# Variants of a minibinder against a 4Fe-4S dicluster protein

The target was a 4Fe-4S dicluster domain-containing protein from a Deltaproteobacteria bacterium.

Target sequence: MIKPIPSLCTGCRICEIICSLTHESFIAPKQSRIRIRSNWPEEEKINLCVACEPKPCIDACPEVALSWDGYLRISESKCTGCFLCKEACPYGGIQTEKSKGFPFFCDTCLGEFQCVKWCPTKAVLKVE

Starting minibinder: QFRVTKKDFDKFTELVKEHMETTGEDPEEVEKKFEEIVKETGNENLKELFEYFKENIQNPKAILDIFKKFKQ

Predicted structure:
Amino acid sequence: MIKPIPSLCTGCRICEIICSLTHESFIAPKQSRIRIRSNWPEEEKINLCVACEPKPCIDACPEVALSWDGYLRISESKCTGCFLCKEACPYGGIQTEKSKGFPFFCDTCLGEFQCVKWCPTKAVLKVE
Amino acid sequence: QFRVTKKDFDKFTELVKEHMETTGEDPEEVEKKFEEIVKETGNENLKELFEYFKENIQNPKAILDIFKKFKQ
């Protein structure tokens, strides 16, 4: 799982670049599963799925489309695109984009942790 | 929305390495040089990516972090 450290983040957006490239085969920050929210000089906000214990996103889904298998998974066939899961996440870990009819979220790049590898200030860390 | 291919991105980072070895750590100098390189490519998707950085990066130190990472 990934731990954000906002106090170290400068808002450079490399994590959005590499996350979208890894998952979509091209750089498109709006397709990134990690999102940075800037209001400088206030601390940056790092929005991603942190593998929280309660997983309120799963409980919020009326179609039971979400499940946990070491990372968050979705059944696209069950999902109706209501995005109640996004509203339920206190970490901003559920992403949406107009071109997709279902939510998307961190899957650790299936163990590759690309945003951790590319972060120049170690503002995102791999944790057990 | 813009879609920068891995090929276009790799080309940009190679140009950064070639043209910015002597650039100091002044954020304004680094940003200006990035802009020059993007303009010389003529690549519309890279231009839009650079505009994304300009619109969303607010802390001047961030441009130095990008530069340091692309140099590696």
């Amino acid at each position: 799982m990934i731990k954000p450290i906002p106090s170290l983040c400068t808002g450079c957006r490399i994590c959005e670049i590499i996350c979208s490239l890894t998952h979509e085969s091209f750089i498109a920050p709006k397709q990134s599963r990690i999102r940075i929210r800037s209001n400088w000089p206030e601390e940056e906000k790092i929005n991603l799925c942190v593998a929280c214990e309660p997983k309120p996103c799963i409980d919020a889904c009326p179609e039971v489309a979400l499940s946990w298998d070491g990372y968050l998974r979705i059944s696209e066939s069950k999902c109706t695109g209501c995005f109640l899961c996004k509203e339920a996440c206190p970490y901003g870990g559920i992403q949406t984009e107009k071109s997709k009819g279902f939510p998307f979220f961190c899957d650790t790049c299936l163990g590759e942790f690309q945003c951790v590898k590319w972060c120049p200030t170690k503002a995102v860390l791999k944790v057990e | 929305q813009f879609r920068v291919t891995k090929k276009d991105f790799d080309k940009f980072t190679e140009l950064v390495k070639e043209h910015m070895e002597t650039t100091g750590e002044d954020p304004e100098e680094v940003e200006k040089k990035f802009e020059e390189i993007v303009k010389e490519t003529g690549n519309e998707n890279l231009k839009e990516l650079f505009e994304y950085f300009k619109e969303n990066i607010q802390n001047p130190k961030a441009i130095l972090d990008i530069f340091k990472k692309f140099k590696q």

All structures and effects on binding described here were computed, and none has been tested by experiment.

## D10E

The D10E variant ranked better than the starting design and became the parent. Position 10, in the binder's first helix, made no persistent contact with the target as either aspartate or glutamate. Elsewhere, binder L49 gained a contact with target P29, and binder K69 lost its hydrogen bond to the backbone of target K117. Glutamate generally suits a helix better than aspartate, so the benefit may have come from the binder's own fold.

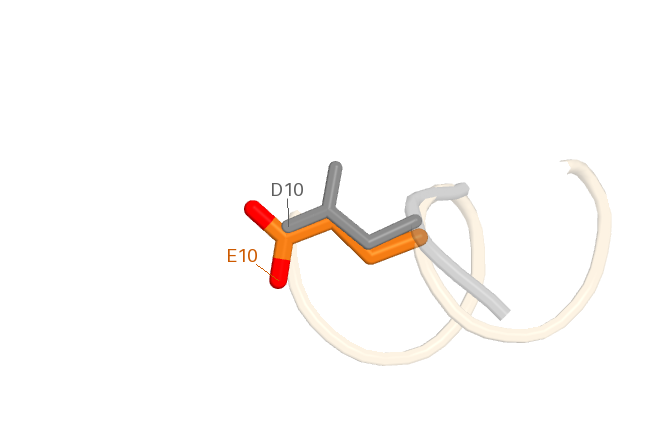
D10E is shown with the old side chain in gray and the new one in orange; target residues, blue in the close-ups, are too distant to appear. In every panel, a dashed line is a polar contact in that particular model; some don't hold up in repeat predictions, and the text doesn't count them.

## Q1L, F2M, V4L and F9Y

Together, Q1L, F2M, V4L and F9Y were predicted to destabilize the complex strongly. In the binder's N-terminal loop, M2 kept the contact with target P29 and added target I27, while L4 preserved both the packing and the backbone-to-backbone hydrogen bond with I27. Y9, in helix 1, reached target W118, and position 1 remained without a lasting contact. Binder L49, however, lost both I27 and P29. The new side chains may have displaced it from this hydrophobic patch, but the penalty could not be assigned to one edit.

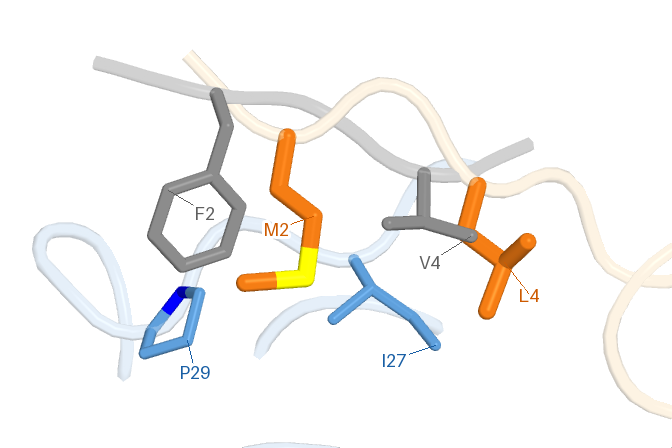
F2M and V4L are shown with target I27 and P29.

## Y52H, N56Q, I57V and Q58N

The variant carrying Y52H, N56Q, I57V and Q58N ranked far worse and could not be placed reliably on the target. These edits covered the end of binder helix 3 and the following loop. In the parent, Y52 lay against target R13 and P29 and hydrogen-bonded to E16, the backbone of N56 bonded to R13, and I57 touched C12. Binder Q58 met target S38 and W40 and bonded to the W40 backbone. The shorter side chains at 52 and 58 may have been unable to reach their polar partners.

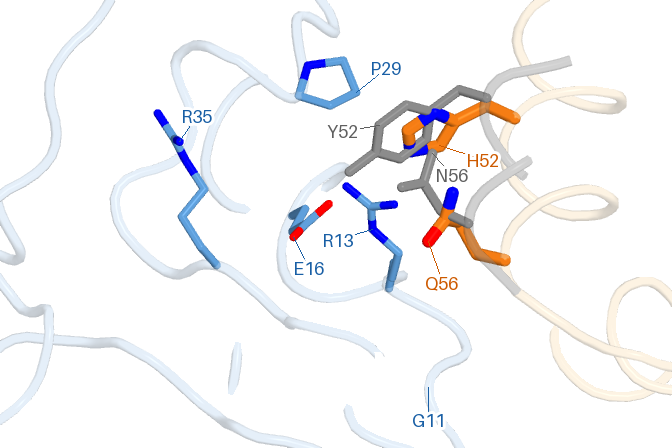
Y52H and N56Q are shown with target G11, R13, E16, P29 and R35.

## Q58F

On its own, Q58F ranked far worse than the parent, with no dependable model of the complex. Phenylalanine has no side-chain group to replace the glutamine's hydrogen bond to the backbone of target W40, and its rigid ring needs more room. The result suggested that the site beside target S38 and W40 required a slender polar side chain of suitable reach.

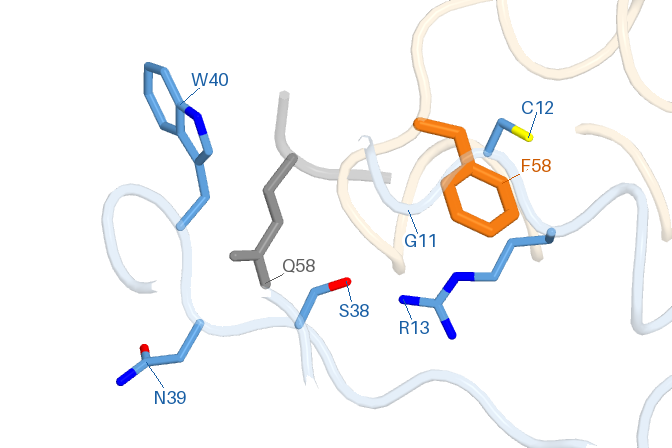
Q58F, overlaid on the parent's pose, is shown with target G11, C12, R13, S38, N39 and W40.

## R3I

A large destabilization of the complex was predicted for R3I. Both side chains rested against target F26 from the binder's N-terminal loop. Binder L49 exchanged target P29 for I17, binder F70 gained target W118, and binder K69 recovered its bond to the target K117 backbone. These shifts did not account for the size of the penalty. Arginine's length and charge may have suited the aromatic ring of F26 better than a short, branched hydrocarbon did.

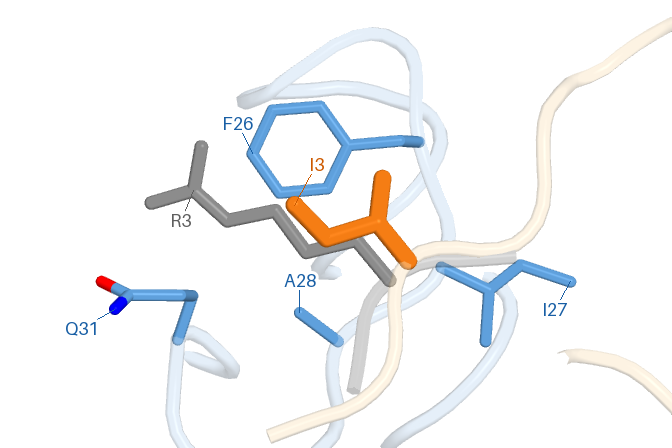
R3I is shown with target F26, I27, A28 and Q31.

## Q1L

Tested alone, Q1L ranked worse. Neither side chain at the binder's N-terminus held a consistent target contact in this comparison, so the interface offered no explanation. Leucine may simply have exposed hydrophobic surface where a polar group was better accommodated.

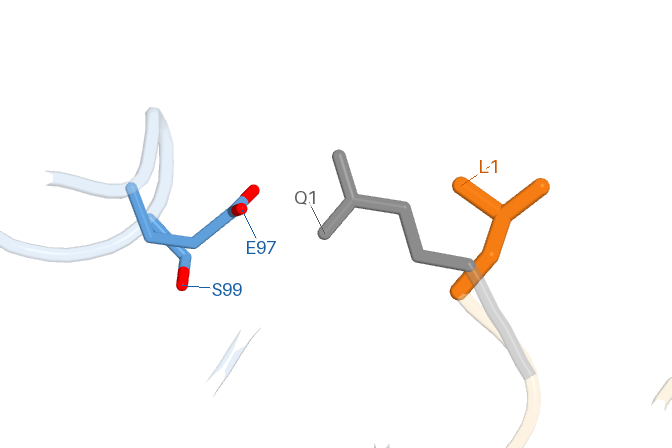
Q1L is shown with target E97 and S99.

## N56E

N56E left the ranking essentially unchanged and was not carried forward. At the end of binder helix 3, glutamate retained the hydrogen bond to target R13 and added packing against that residue, while binder Q1 touched target K30. The bond came from the binder's backbone, which probably explains why it survived the substitution. Placing a negative charge near the arginine brought no evident benefit.

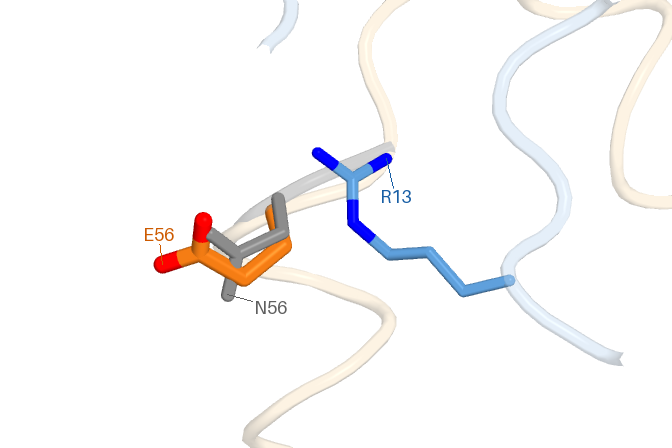
N56E is shown with target R13.

## F2V, R3N, D65G and K69E

Combining F2V, R3N, D65G and K69E gave a variant that ranked far worse and had no trustworthy binding pose. In the parent, binder F2 and R3 covered target P29 and F26. In binder helix 4, D65 hydrogen-bonded to target T10 and touched P120, while K69 lay against target I14 and W118. Shortening side chains in both regions and bringing a carboxylate toward a hydrophobic surface could each have been costly, but their effects were not separated.

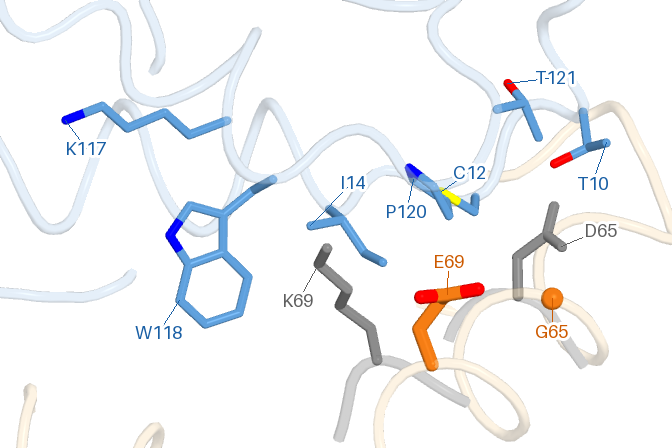
K69E and D65G, overlaid on the parent's pose, are shown with target T10, C12, I14, K117, W118, P120 and T121.

## R3I, V4L, N59Q and D65I

The set R3I, V4L, N59Q and D65I was predicted to be strongly destabilizing. Q59, in the binder loop before helix 4, kept target W40, reached T10, and formed hydrogen bonds to E44 and the C9 backbone. Binder I65 touched target T10 and P120 but gave up the hydrogen bond to T10. Binder positions 3 and 4 kept their contacts, whereas L49 moved from target I27 and P29 to I17, echoing the losses in the earlier variant containing V4L. Because R3I had been very costly alone, any value in the new Q59 bonds could have been masked.

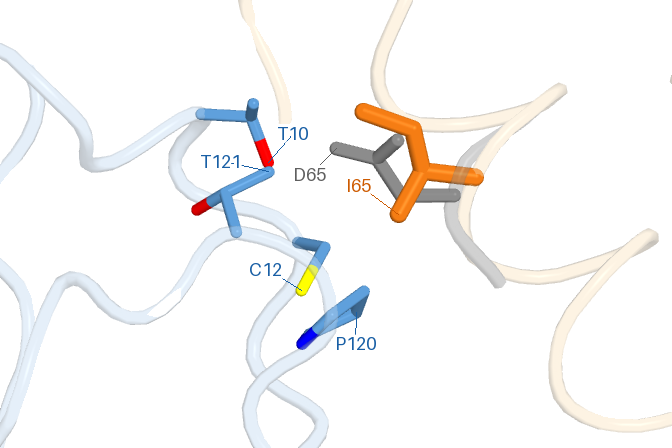
D65I is shown with target T10, C12, P120 and T121.

## V4W, Q58L, N59Q and D65Y

With V4W, Q58L, N59Q and D65Y, the design ranked far worse, and its position on the target became uncertain. Large aromatic groups replaced binder V4, beside target I27, and binder D65, beside target T10. Leucine at 58 could not supply a side-chain hydrogen bond to target W40. This agreed with the Q58F result, although crowding at 4 or 65 was also plausible.

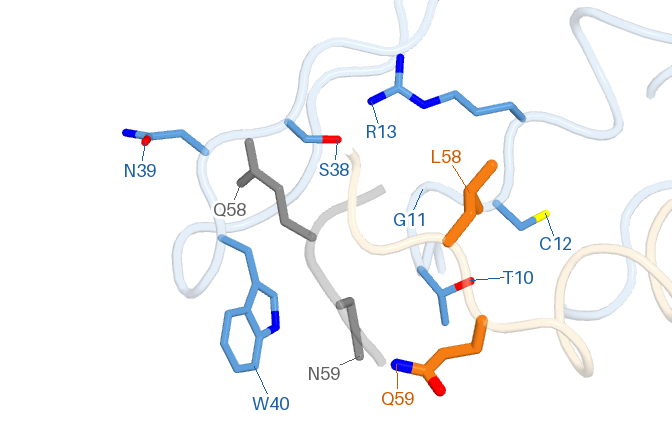
Q58L and N59Q, overlaid on the parent's pose, are shown with target T10, G11, C12, R13, S38, N39 and W40.

## N56Y, D65G, I66L and K69R

The N56Y, D65G, I66L and K69R variant also ranked far below the parent. Binder Y56 lay against target R13, but its backbone no longer bonded to it. Binder G65 lost the hydrogen bond to target T10 and only grazed P120. L66 and R69 preserved their predecessors' contacts, with target C12 and I14 and with I14 and W118 respectively, and binder F9 gained W118. The lost hydrogen bonds were the likeliest cause, though neither loss was tested alone.

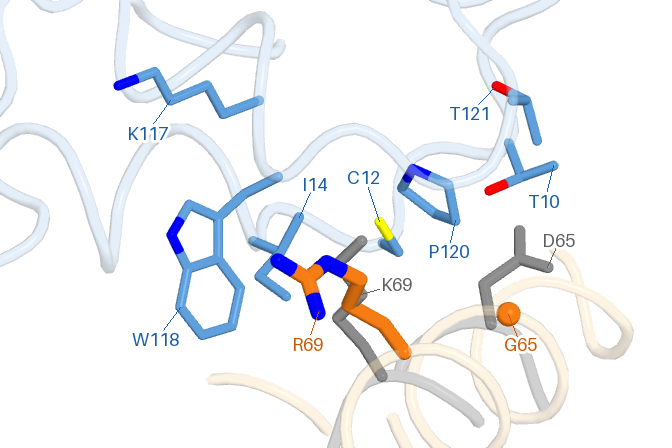
K69R and D65G are shown with target T10, C12, I14, K117, W118, P120 and T121.

## R3Q, F53Y, I57M and P60G

R3Q, F53Y, I57M and P60G together ranked far worse, and no reliable pose emerged. In the parent, binder F53 met target R13 and I17, I57 met C12, and P60 met W40 from the start of helix 4. The edits added a hydroxyl near nonpolar surface, made positions 57 and 60 more flexible, and removed the arginine beside target F26. Any of these could have contributed.

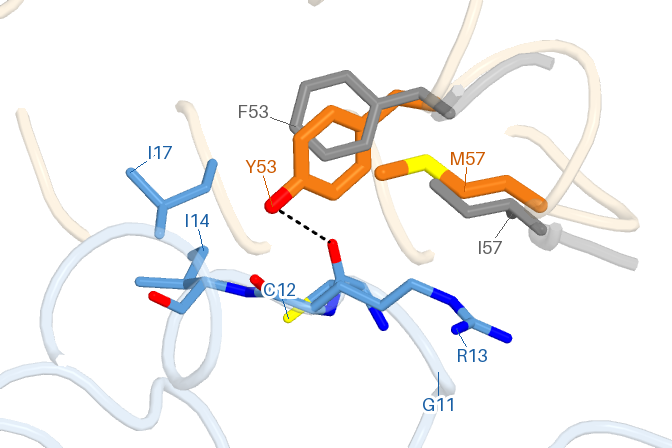
F53Y and I57M are shown with target G11, C12, R13, I14 and I17.

## T5P, A62G, I66L and K69V

The combination of T5P, A62G, I66L and K69V was predicted to stabilize the complex and became the new parent. In binder helix 4, V69 kept target I14 and W118 and added P120, a nonpolar patch plausibly better matched by valine than by lysine. L66 kept target I14 but lost C12, and G62 retained only faint contact with target T10 and C12. Binder I57 gained target R13. P5, like the threonine before it, only brushed target F26, but may have stiffened the N-terminal loop. No edit could be credited individually.

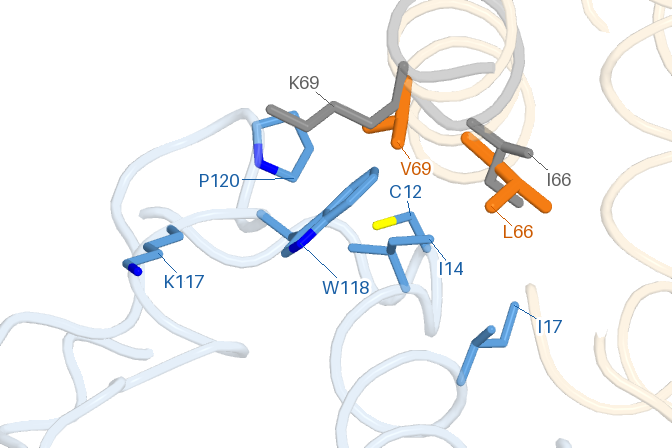
K69V and I66L are shown with target C12, I14, I17, K117, W118 and P120.

## T13V, K33F, Y52W and F53L

Adding T13V, K33F, Y52W and F53L produced a variant that ranked better and replaced the parent. In binder helix 3, W52 kept target R13 and P29 and packed against E16 in place of the tyrosine's hydrogen bond, which was therefore dispensable in this setting. Binder L53 touched target R13 and I17, whereas F53 in the parent had held only I17. A broader ring beside a smaller aliphatic residue may have fitted this surface more closely. Binder positions 13 and 33, in helices 1 and 2, stayed out of regular contact with the target, but could have contributed through the fold.

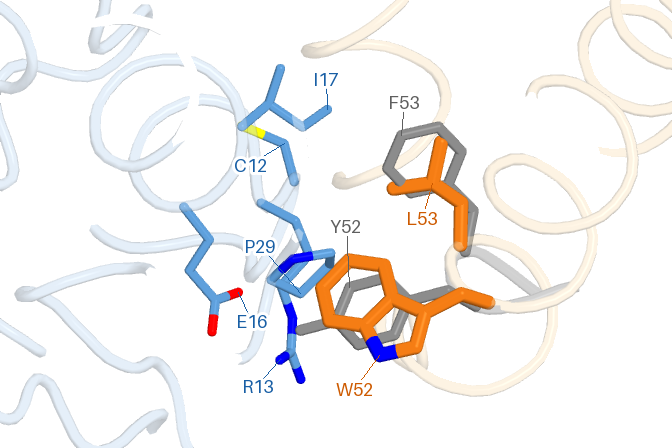
Y52W and F53L are shown with target C12, R13, E16, I17 and P29.

## F2P, L66F, V69A and F70L

No appreciable change in ranking followed F2P, L66F, V69A and F70L, and the parent was retained. Binder P2 still met target P29. In helix 4, F66 added target I17 to I14, A69 kept I14 and P120 but lost W118, and L70 only skimmed I14 and W118. Binder L49, D65 and K68 gained target I17, C12 and P120 respectively, while binder W52 lost E16. The gains and losses may have offset each other.

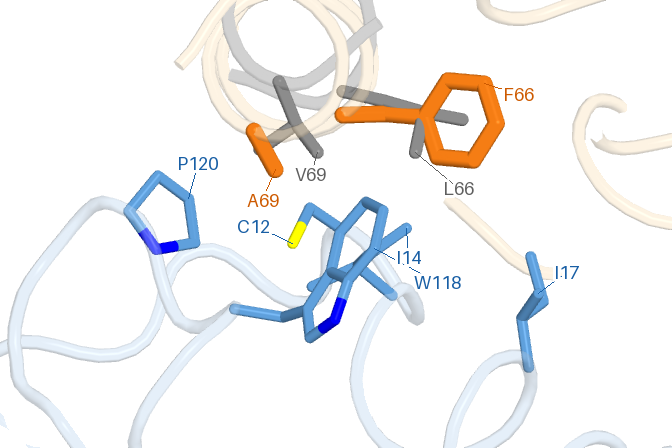
V69A and L66F are shown with target C12, I14, I17, W118 and P120.

## I57V

I57V ranked about level with the parent and was not kept. Valine preserved this binder loop's contacts with target C12 and R13, suggesting that isoleucine's extra carbon added little. The edit was thus unlikely to have caused, by itself, the poor result of the earlier combination that included it.

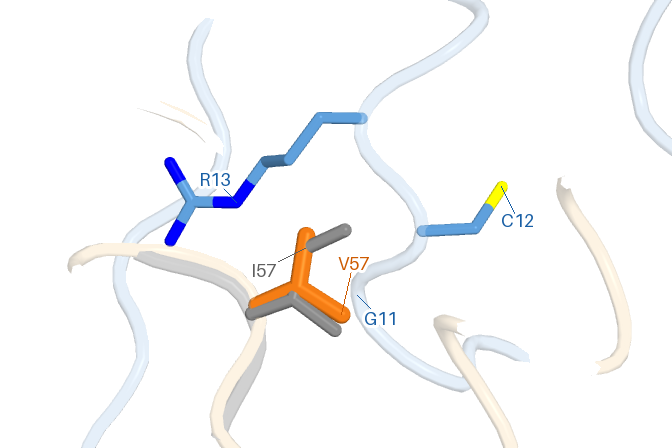
I57V is shown with target G11, C12 and R13.

## Final design and interface preferences

The best design carried T5P, D10E, T13V, K33F, Y52W, F53L, A62G, I66L and K69V. It ranked far better than the starting design, and its interface was predicted with confidence.

Final minibinder: QFRVPKKDFEKFVELVKEHMETTGEDPEEVEKFFEEIVKETGNENLKELFEWLKENIQNPKGILDLFKVFKQ

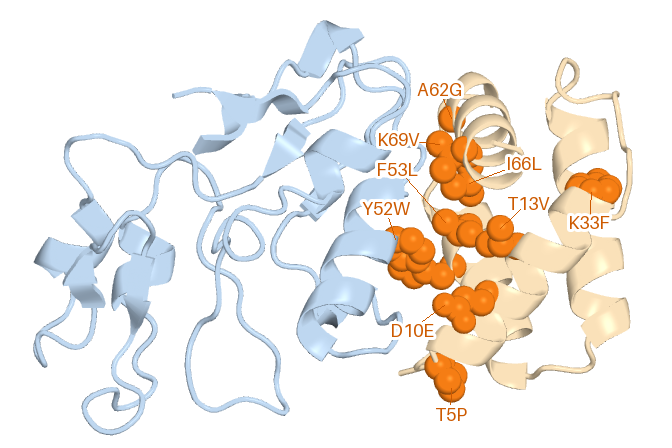
The final complex is shown with the target in pale blue, the binder in pale orange and the side chains that differ from the start as orange spheres.

The predictions most clearly favored keeping binder Q58, which bonded to the target W40 backbone, and binder R3, beside target F26. Single hydrophobic replacements at either position were very costly. Binder V4 paired its backbone with target I27, and F2, F9 and L49 supplied nonpolar cover around target P29, I27 and I17. Larger residues at 4 appeared only in poorly ranked combinations.

Around target C12, R13, E16 and I17, the models favored a broad aromatic residue at binder position 52 together with leucine at 53, and accepted isoleucine or valine at 57. Asparagine and glutamate at 56 both preserved the backbone bond to R13. Target I14, W118 and P120 were well served by nonpolar residues at binder positions 66 and 69, with some latitude in size. Binder D65 appeared worth keeping for its bond to target T10, although it was only ever changed alongside other residues.

The predictions argued against leucine at the binder's N-terminus and against adding contacts at the expense of Q58 or R3. Away from the interface, they favored glutamate over aspartate at binder position 10.